# Side-chain requirements of a minibinder against a DUF1652 protein

A proline in a loop just beyond a helix marks one edge of the binding site on the DUF1652 domain-containing protein of *Pseudomonas arsenicoxydans*. From there the site runs along a helical face bearing serine, asparagine and glutamate to a hydrophobic patch. All structures and binding effects described here are predicted by computation, and none has been measured in the laboratory.

Target sequence: MFLSALELRNIVESSFLPRRCQCTLSPDLSMTVKVYADGATDHLDLVVSGINAKQLNGCREINDLIAGLRFDLEHRSAIQTLHPDRKAL

Starting binder, 90 residues: NSRLKRKRRYLILFAKRAIEFVKELSSKNTKAKYMIRFTILELLRKQAADDEEREFIDKAYNDLKKSKDKSAKAFIKALKSILKFLEERQ

Computed backbone of the complex, before any changes:
């Protein structure tokens, strides 16, 4: 793996600052990203699970993931309807 | 104007949270450090309220690149200089 699990999580979490972001990685390299609402709140704006971290082998793949997550966050109400494993709250 | 003041206040919050985020990092991977540094500074730059803020952030990033100092301390120092600049403009 190009990066450790901790380093990958830190890169993903930094990409959503100042929003709080929780990125968790299971032993089978399945990743879940939770992006919270702006401000001092525990409201989730986006949850994406089932991300295959095995394919995150370099900067390009990580940047593509982050761009996709940012797109999902921006269009979160539409995603709730079309992708049941992705939740916008 | 109130929009500029709100954007500046948001950017101050962002810089503060970025400093705390970087303080909690323990990575030894040089490539990961550079990716996080670039990501945070690019996000700050995109949120700048005017050209003066944007130019200050660009200068801080360029100064970091010239120094070739990869340490978290150098990055935190840069973020603190950005924060001080923003707070002095309130």
């Amino acid at each position: 793996m190009f990066l450790s699990a901790l380093e990958l999580r830190n890169i993903v979490e930094s990409s959503f600052l100042p929003r709080r972001c929780q990125c968790t990685l299971s032993p089978d390299l399945s990743m879940t990203v939770k992006v919270y609402a702006d401000g001092a709140t525990d409201h989730l704006d986006l949850v994406v699970s089932g991300i295959n971290a095995k394919q995150l082998n370099g900067c390009r793949e990580i940047n593509d993931l982050i761009a996709g997550l940012r797109f999902d966050l921006e269009h979160r109400s539409a995603i709730q309807t079309l992708h049941p494993d992705r939740k916008a709250l | 104007n109130s929009r500029l003041k709100r954007k500046r206040r948001y950017l101050i919050l962002f810089a503060k949270r970025a400093i705390e985020f970087v303080k909690e990092l323990s990575s030894k991977n040089t490539k990961a450090k550079y990716m996080i540094r670039f990501t945070i500074l690019e996000l700050l730059r995109k949120q700048a309220a005017d050209d003066e803020e944007r130019e200050f952030i660009d200068k801080a990033y360029n100064d970091l690149k010239k120094s070739k100092d990869k340490s978290a301390k150098a990055f935190i120092k840069a973020l603190k200089s950005i924060l001080k600049f923003l707070e002095e403009r309130q």

The binder meets the target through helix 1, helix 2 and the loop between them. Each round makes substitutions in the best design so far, always on the binder.

## 1. F14M+M35F+L43N

F14M+M35F+L43N is predicted to be deleterious and is discarded. In the starting design, F14 on helix 1 rests against target L17 and P18. On helix 2, M35 meets target I11, C59 and I62, and L43 meets target S15. The variant cannot be placed reliably on the target, and the three effects cannot be separated.

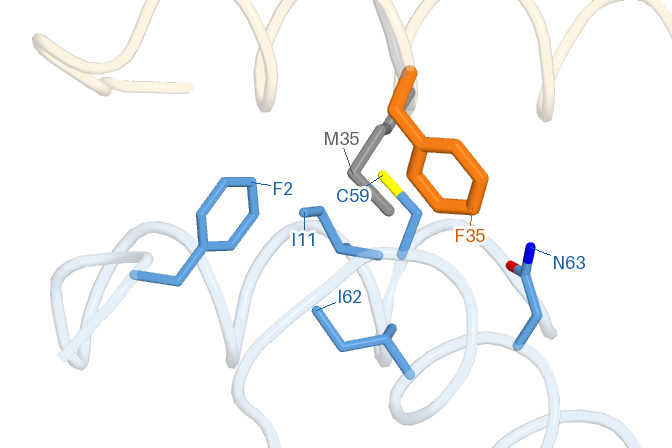
M35F is laid onto the earlier pose near target I11, C59 and I62, with the old side chain gray, the new one orange and target residues blue. Here and below, any dashes link polar atoms that lie close in one sampled model; some don't hold up in repeat predictions, and the text doesn't count them.

## 2. K28R

K28R greatly underperforms the starting design in silico. Loop residue K28 only grazes target E7, and arginine preserves its charge, yet no dependable binding mode emerges. The contacts do not explain the loss.

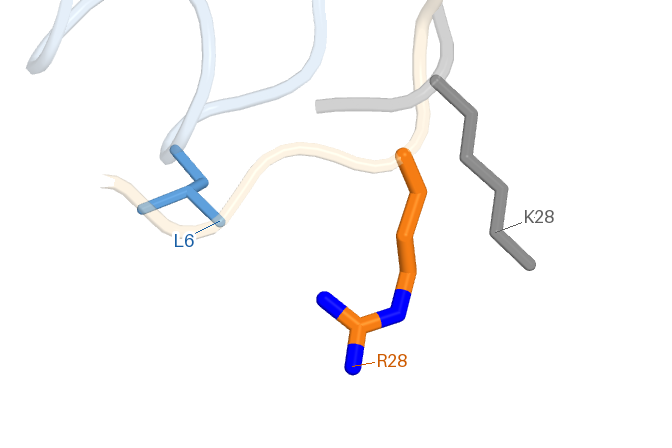
K28R is shown with target L6.

## 3. K46E

K46E is predicted to be strongly deleterious. K46, on helix 2, has no persistent target contact, and the variant's placement is uncertain. Charge reversal might disturb longer-range electrostatics, but the contacts offer no explanation.

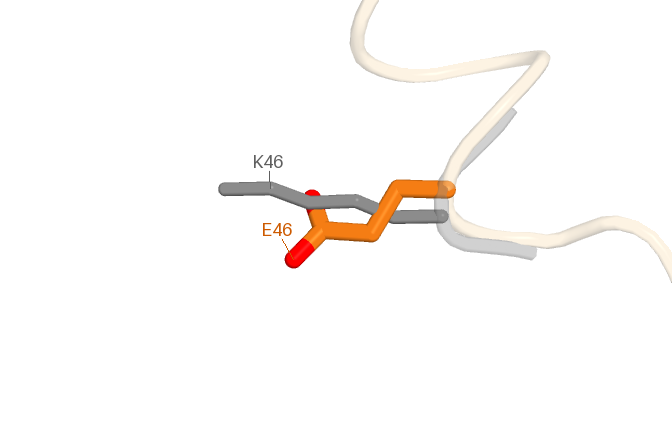
K46E is laid onto the earlier pose, with no target residue near enough to draw.

## 4. K33I

K33I underperforms the starting design by a wide margin in silico. K33 lies on helix 2 without a lasting target partner, and the isoleucine variant yields no reliable complex. No direct contact accounts for this.

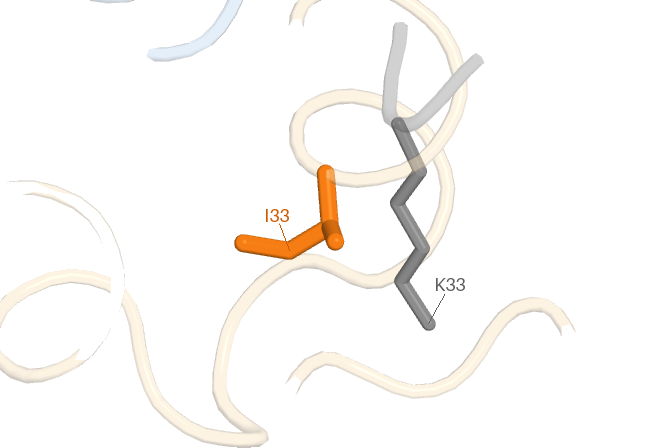
K33I appears with no target residue in drawing range.

## 5. N29M

N29M is predicted to be highly deleterious, so the starting design stands. Loop residue N29 lies against target E7 and hydrogen-bonds to it through both backbone and side chain. Methionine cannot supply that side-chain bond, which may be why the variant has no well-defined placement.

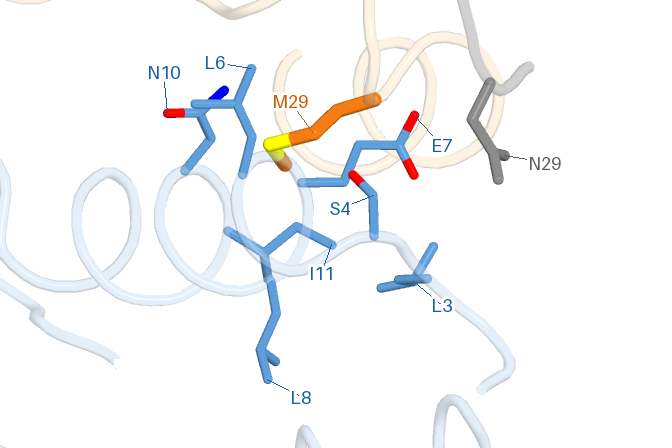
N29M is laid onto the earlier pose near target L6, E7, N10 and I11.

## 6. F14H+K31F+T39N

F14H+K31F+T39N greatly outperforms the starting design in silico and becomes the best design so far. H14 retains the phenylalanine's contacts with target L17 and P18. On helix 2, K31 touches target F2, whereas F31 reaches target M1, L3 and C59. N39 replaces threonine's packing against target S15 with a hydrogen bond. Elsewhere, binder Y10 gains contact with target D38, while binder N29 loses its side-chain bond to target E7.

An aromatic ring plausibly suits the hydrophobic patch, and an amide the serine hydroxyl, but no single substitution can be credited.

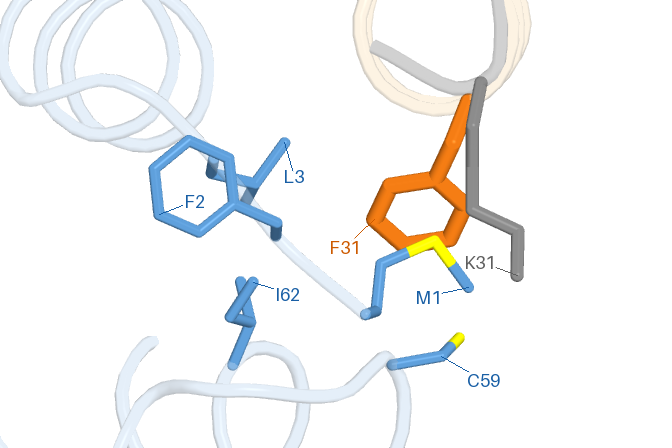
K31F is shown among target M1, F2, L3, C59 and I62.

## 7. F21V+L25K+N29T

F21V+L25K+N29T is predicted to be strongly deleterious and is dropped. F21 on helix 1 spans target N10, E13, S14 and L17, of which the smaller valine reaches only L17. In the loop, K25 still touches target N10 as leucine does, but T29 loses asparagine's hold on target E7. Reduced coverage and a loosened loop could both contribute.

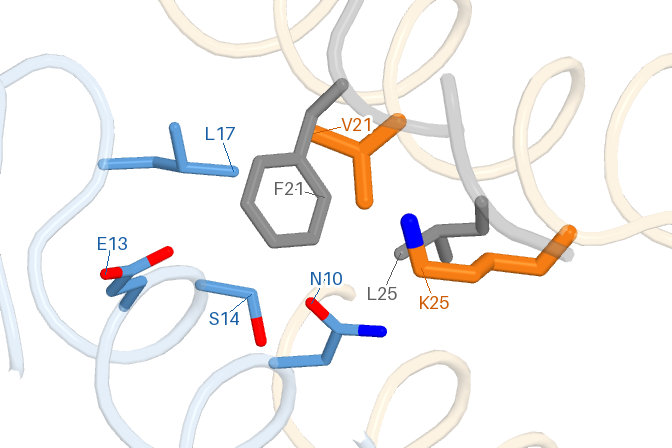
F21V and L25K are shown with target N10, E13, S14 and L17.

## 8. H14Y

H14Y markedly underperforms the best design so far in silico. Both rings lie against target L17 and P18. However, binder Y10 loses its packing and hydrogen bond with target D38, and binder A32 parts from target I11. The larger ring may shift the binder, at a cost that gains such as the restored bond from binder N29 to target E7 do not offset.

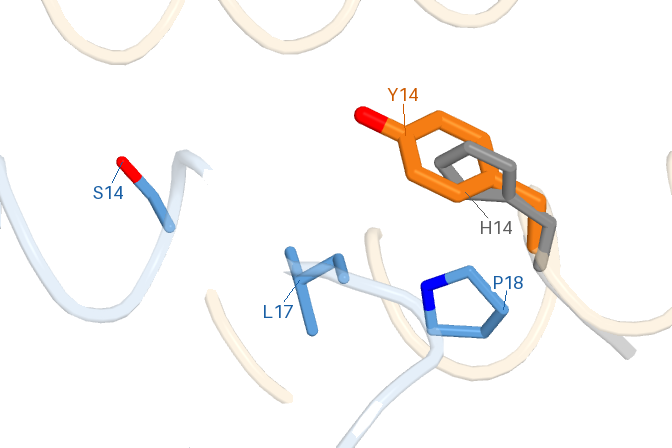
H14Y is shown beside target S14, L17 and P18.

## 9. H14L+A18M+I40V

H14L+A18M+I40V is predicted to be highly deleterious. All three original residues border target L17: H14 and helix 2 residue I40 press against it, while A18 on helix 1 just brushes it. Reshaping this cluster may spoil the fit, but the modelled complex is too uncertain to show how.

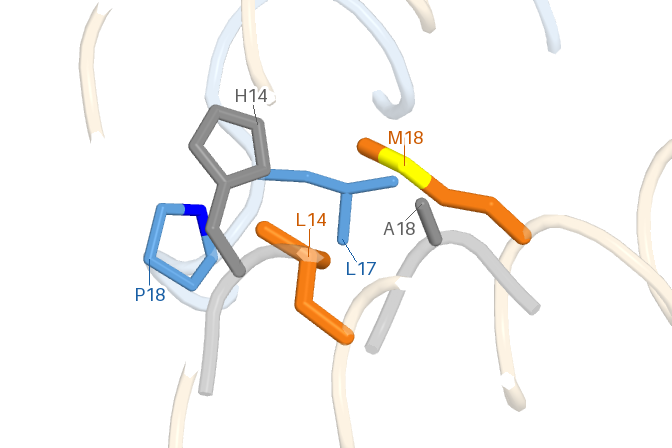
H14L and A18M are shown with target L17 and P18.

## 10. A18F

In silico, A18F severely underperforms the round 6 design. Alanine makes only marginal contact with target L17, and phenylalanine gives no credible binding mode. Together with the variant containing A18M, this suggests little room for a large side chain.

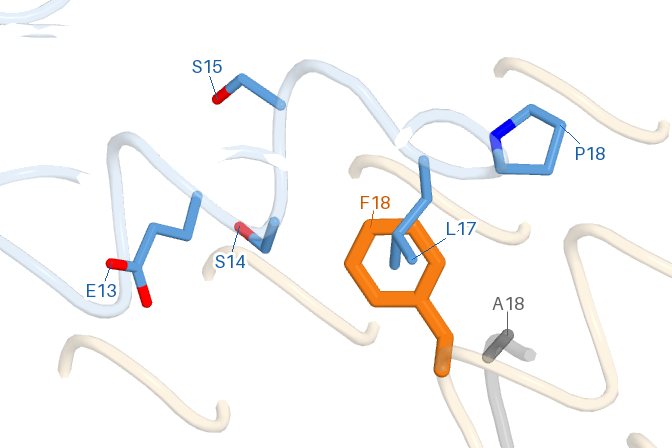
A18F is laid onto the earlier pose near target E13, S14, S15, L17 and P18.

## 11. K33I

K33I, now made in the round 6 design, is predicted to be strongly beneficial and is carried forward. Neither lysine nor isoleucine contacts the target consistently. Nearby, binder S27 gains packing against target E7, and binder N39 gains contact with target S14 and a hydrogen bond to the target I11 backbone.

The effect is presumably indirect, perhaps through the seating of helix 2. The contrast with round 4 shows that a substitution's value can depend on the surrounding sequence.

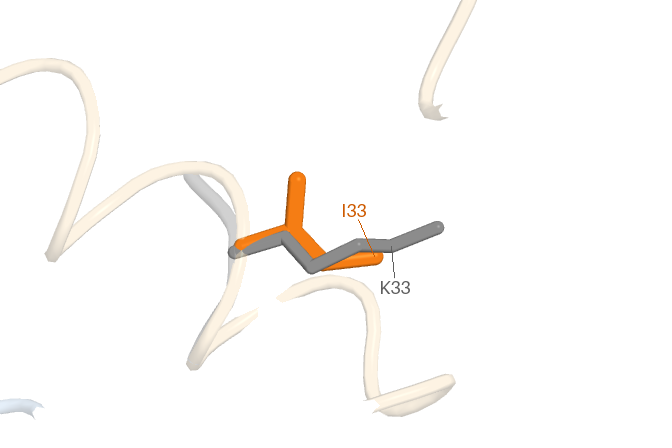
K33I is shown without target residues, none being close enough to draw.

## 12. L43N

L43N outperforms the best design so far in silico and is retained. Leucine rests against target S15 and L17, whereas asparagine hydrogen-bonds to both backbones and to target R70. Binder N39 meanwhile trades its bond to target S15 for packing.

An amide both donates and accepts hydrogen bonds, so it probably satisfies polar groups where the target helix ends. In round 1, the accompanying substitutions or the different background may have hidden this benefit.

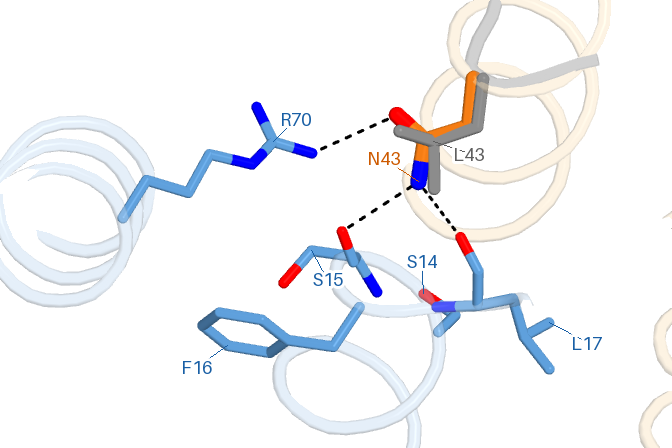
L43N is shown with target S14, S15, F16, L17 and R70.

## 13. N29A

N29A is predicted to be strongly deleterious. Asparagine sits against target E7, which alanine scarcely reaches, and binder S27 also loses its hydrogen bond and packing there. Binder F31 exchanges target F2 for M1. N29 therefore seems to help position the loop, consistent with the losses in variants carrying methionine or threonine here.

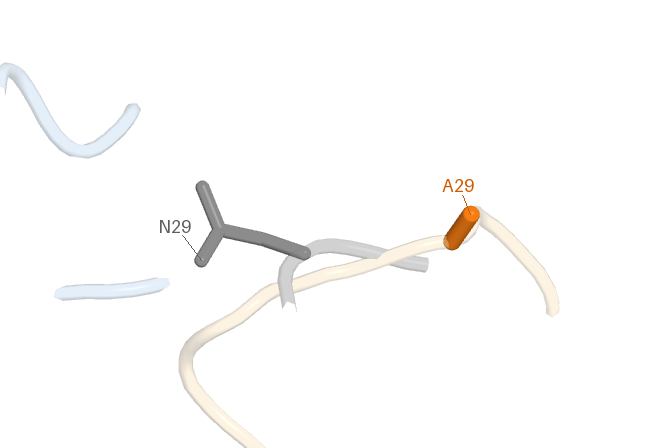
N29A is shown with the old binder laid onto the new pose and no target residue close enough to draw.

## 14. H14Y+F21N+N39V

H14Y+F21N+N39V greatly underperforms in silico and is set aside. Y14 keeps its packing but lacks the bond that H14 now makes to the target L17 backbone. N21 hydrogen-bonds to target N10 and S14 but gives up phenylalanine's broad coverage. V39 still touches target S14 and S15, without asparagine's bonds to target I11 and S14. Any of these losses could outweigh the new bonds.

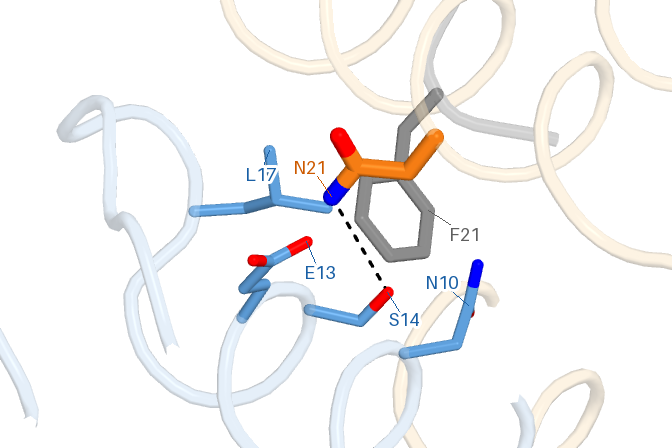
F21N is shown against target N10, E13, S14 and L17.

## 15. Y10E

Y10E is predicted to be deleterious. Y10 on helix 1 lies against target P18 and D38 and hydrogen-bonds to the latter, while glutamate maintains no target contact. Loss of the ring and repulsion from the aspartate are both plausible causes.

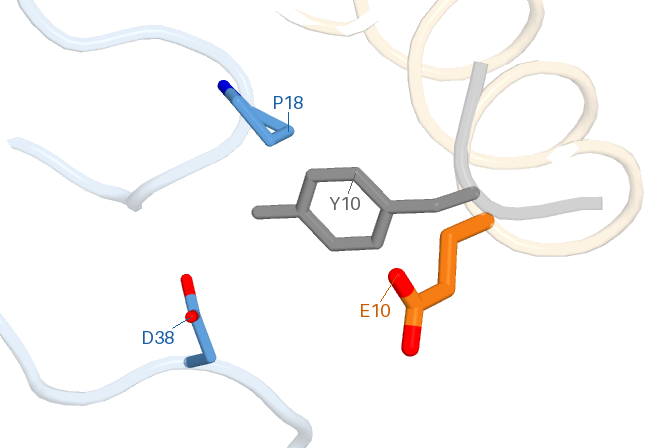
Y10E is shown with target P18 and D38.

## 16. N43H

N43H underperforms the best design so far in silico. Histidine preserves the bond to the target L17 backbone but loses those to target S15 and R70. Binder N39 regains a bond to target S15, and binder K46 no longer sits near the like-charged target R70, apparently without compensating. The compact amide seems the better geometric match.

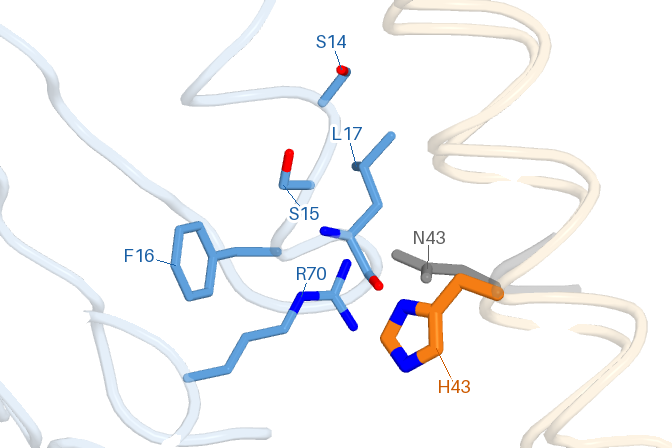
N43H is shown with target S14, S15, F16, L17 and R70.

## What the target asks of a binder

The best design overall comes from round 12. It carries F14H+K31F+K33I+T39N+L43N and greatly outperforms the start in silico, with a confidently predicted interface.

Final sequence: NSRLKRKRRYLILHAKRAIEFVKELSSKNTFAIYMIRFNILENLRKQAADDEEREFIDKAYNDLKKSKDKSAKAFIKALKSILKFLEERQ

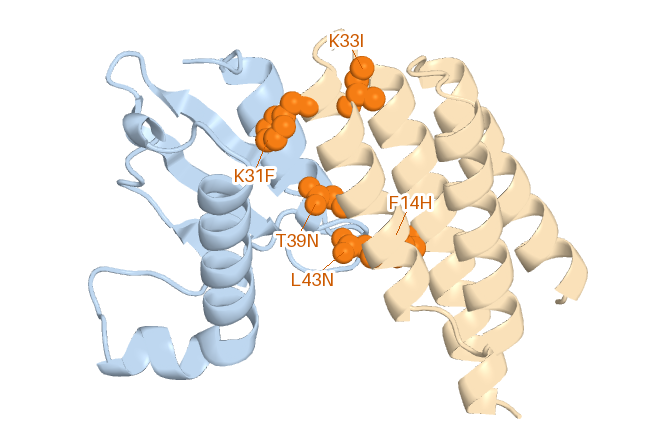
The final complex shows the target in pale blue and the binder in pale orange, with substituted side chains as orange spheres.

The predictions favor hydrophobic coverage combined with well-placed amides. Binder F31 and M35 cover the patch around target C59 and I62, while binder F21, A32, I36 and I40 line the stretch from target E7 to L17. Binder N39 and N43 hydrogen-bond to the serine-bearing end of that helix, and N43 also reaches target R70. Of these two amides, only N43 has its benefit isolated.

At the edges, the favored design places Y10, H14 and R17 around target P18, and S27 and N29 against target E7. Binder I33 is favored without direct contact, but only in the background containing F14H+K31F+T39N.

On the binder, the predictions disfavor glutamate at 10, tyrosine at 14, bulk at 18, replacement of N29 and histidine in place of N43. Smaller residues at 21 also fare poorly, although they appear only in combinations. K28R and K46E are disfavored in the starting background, so positions with little target contact cannot be assumed free to change.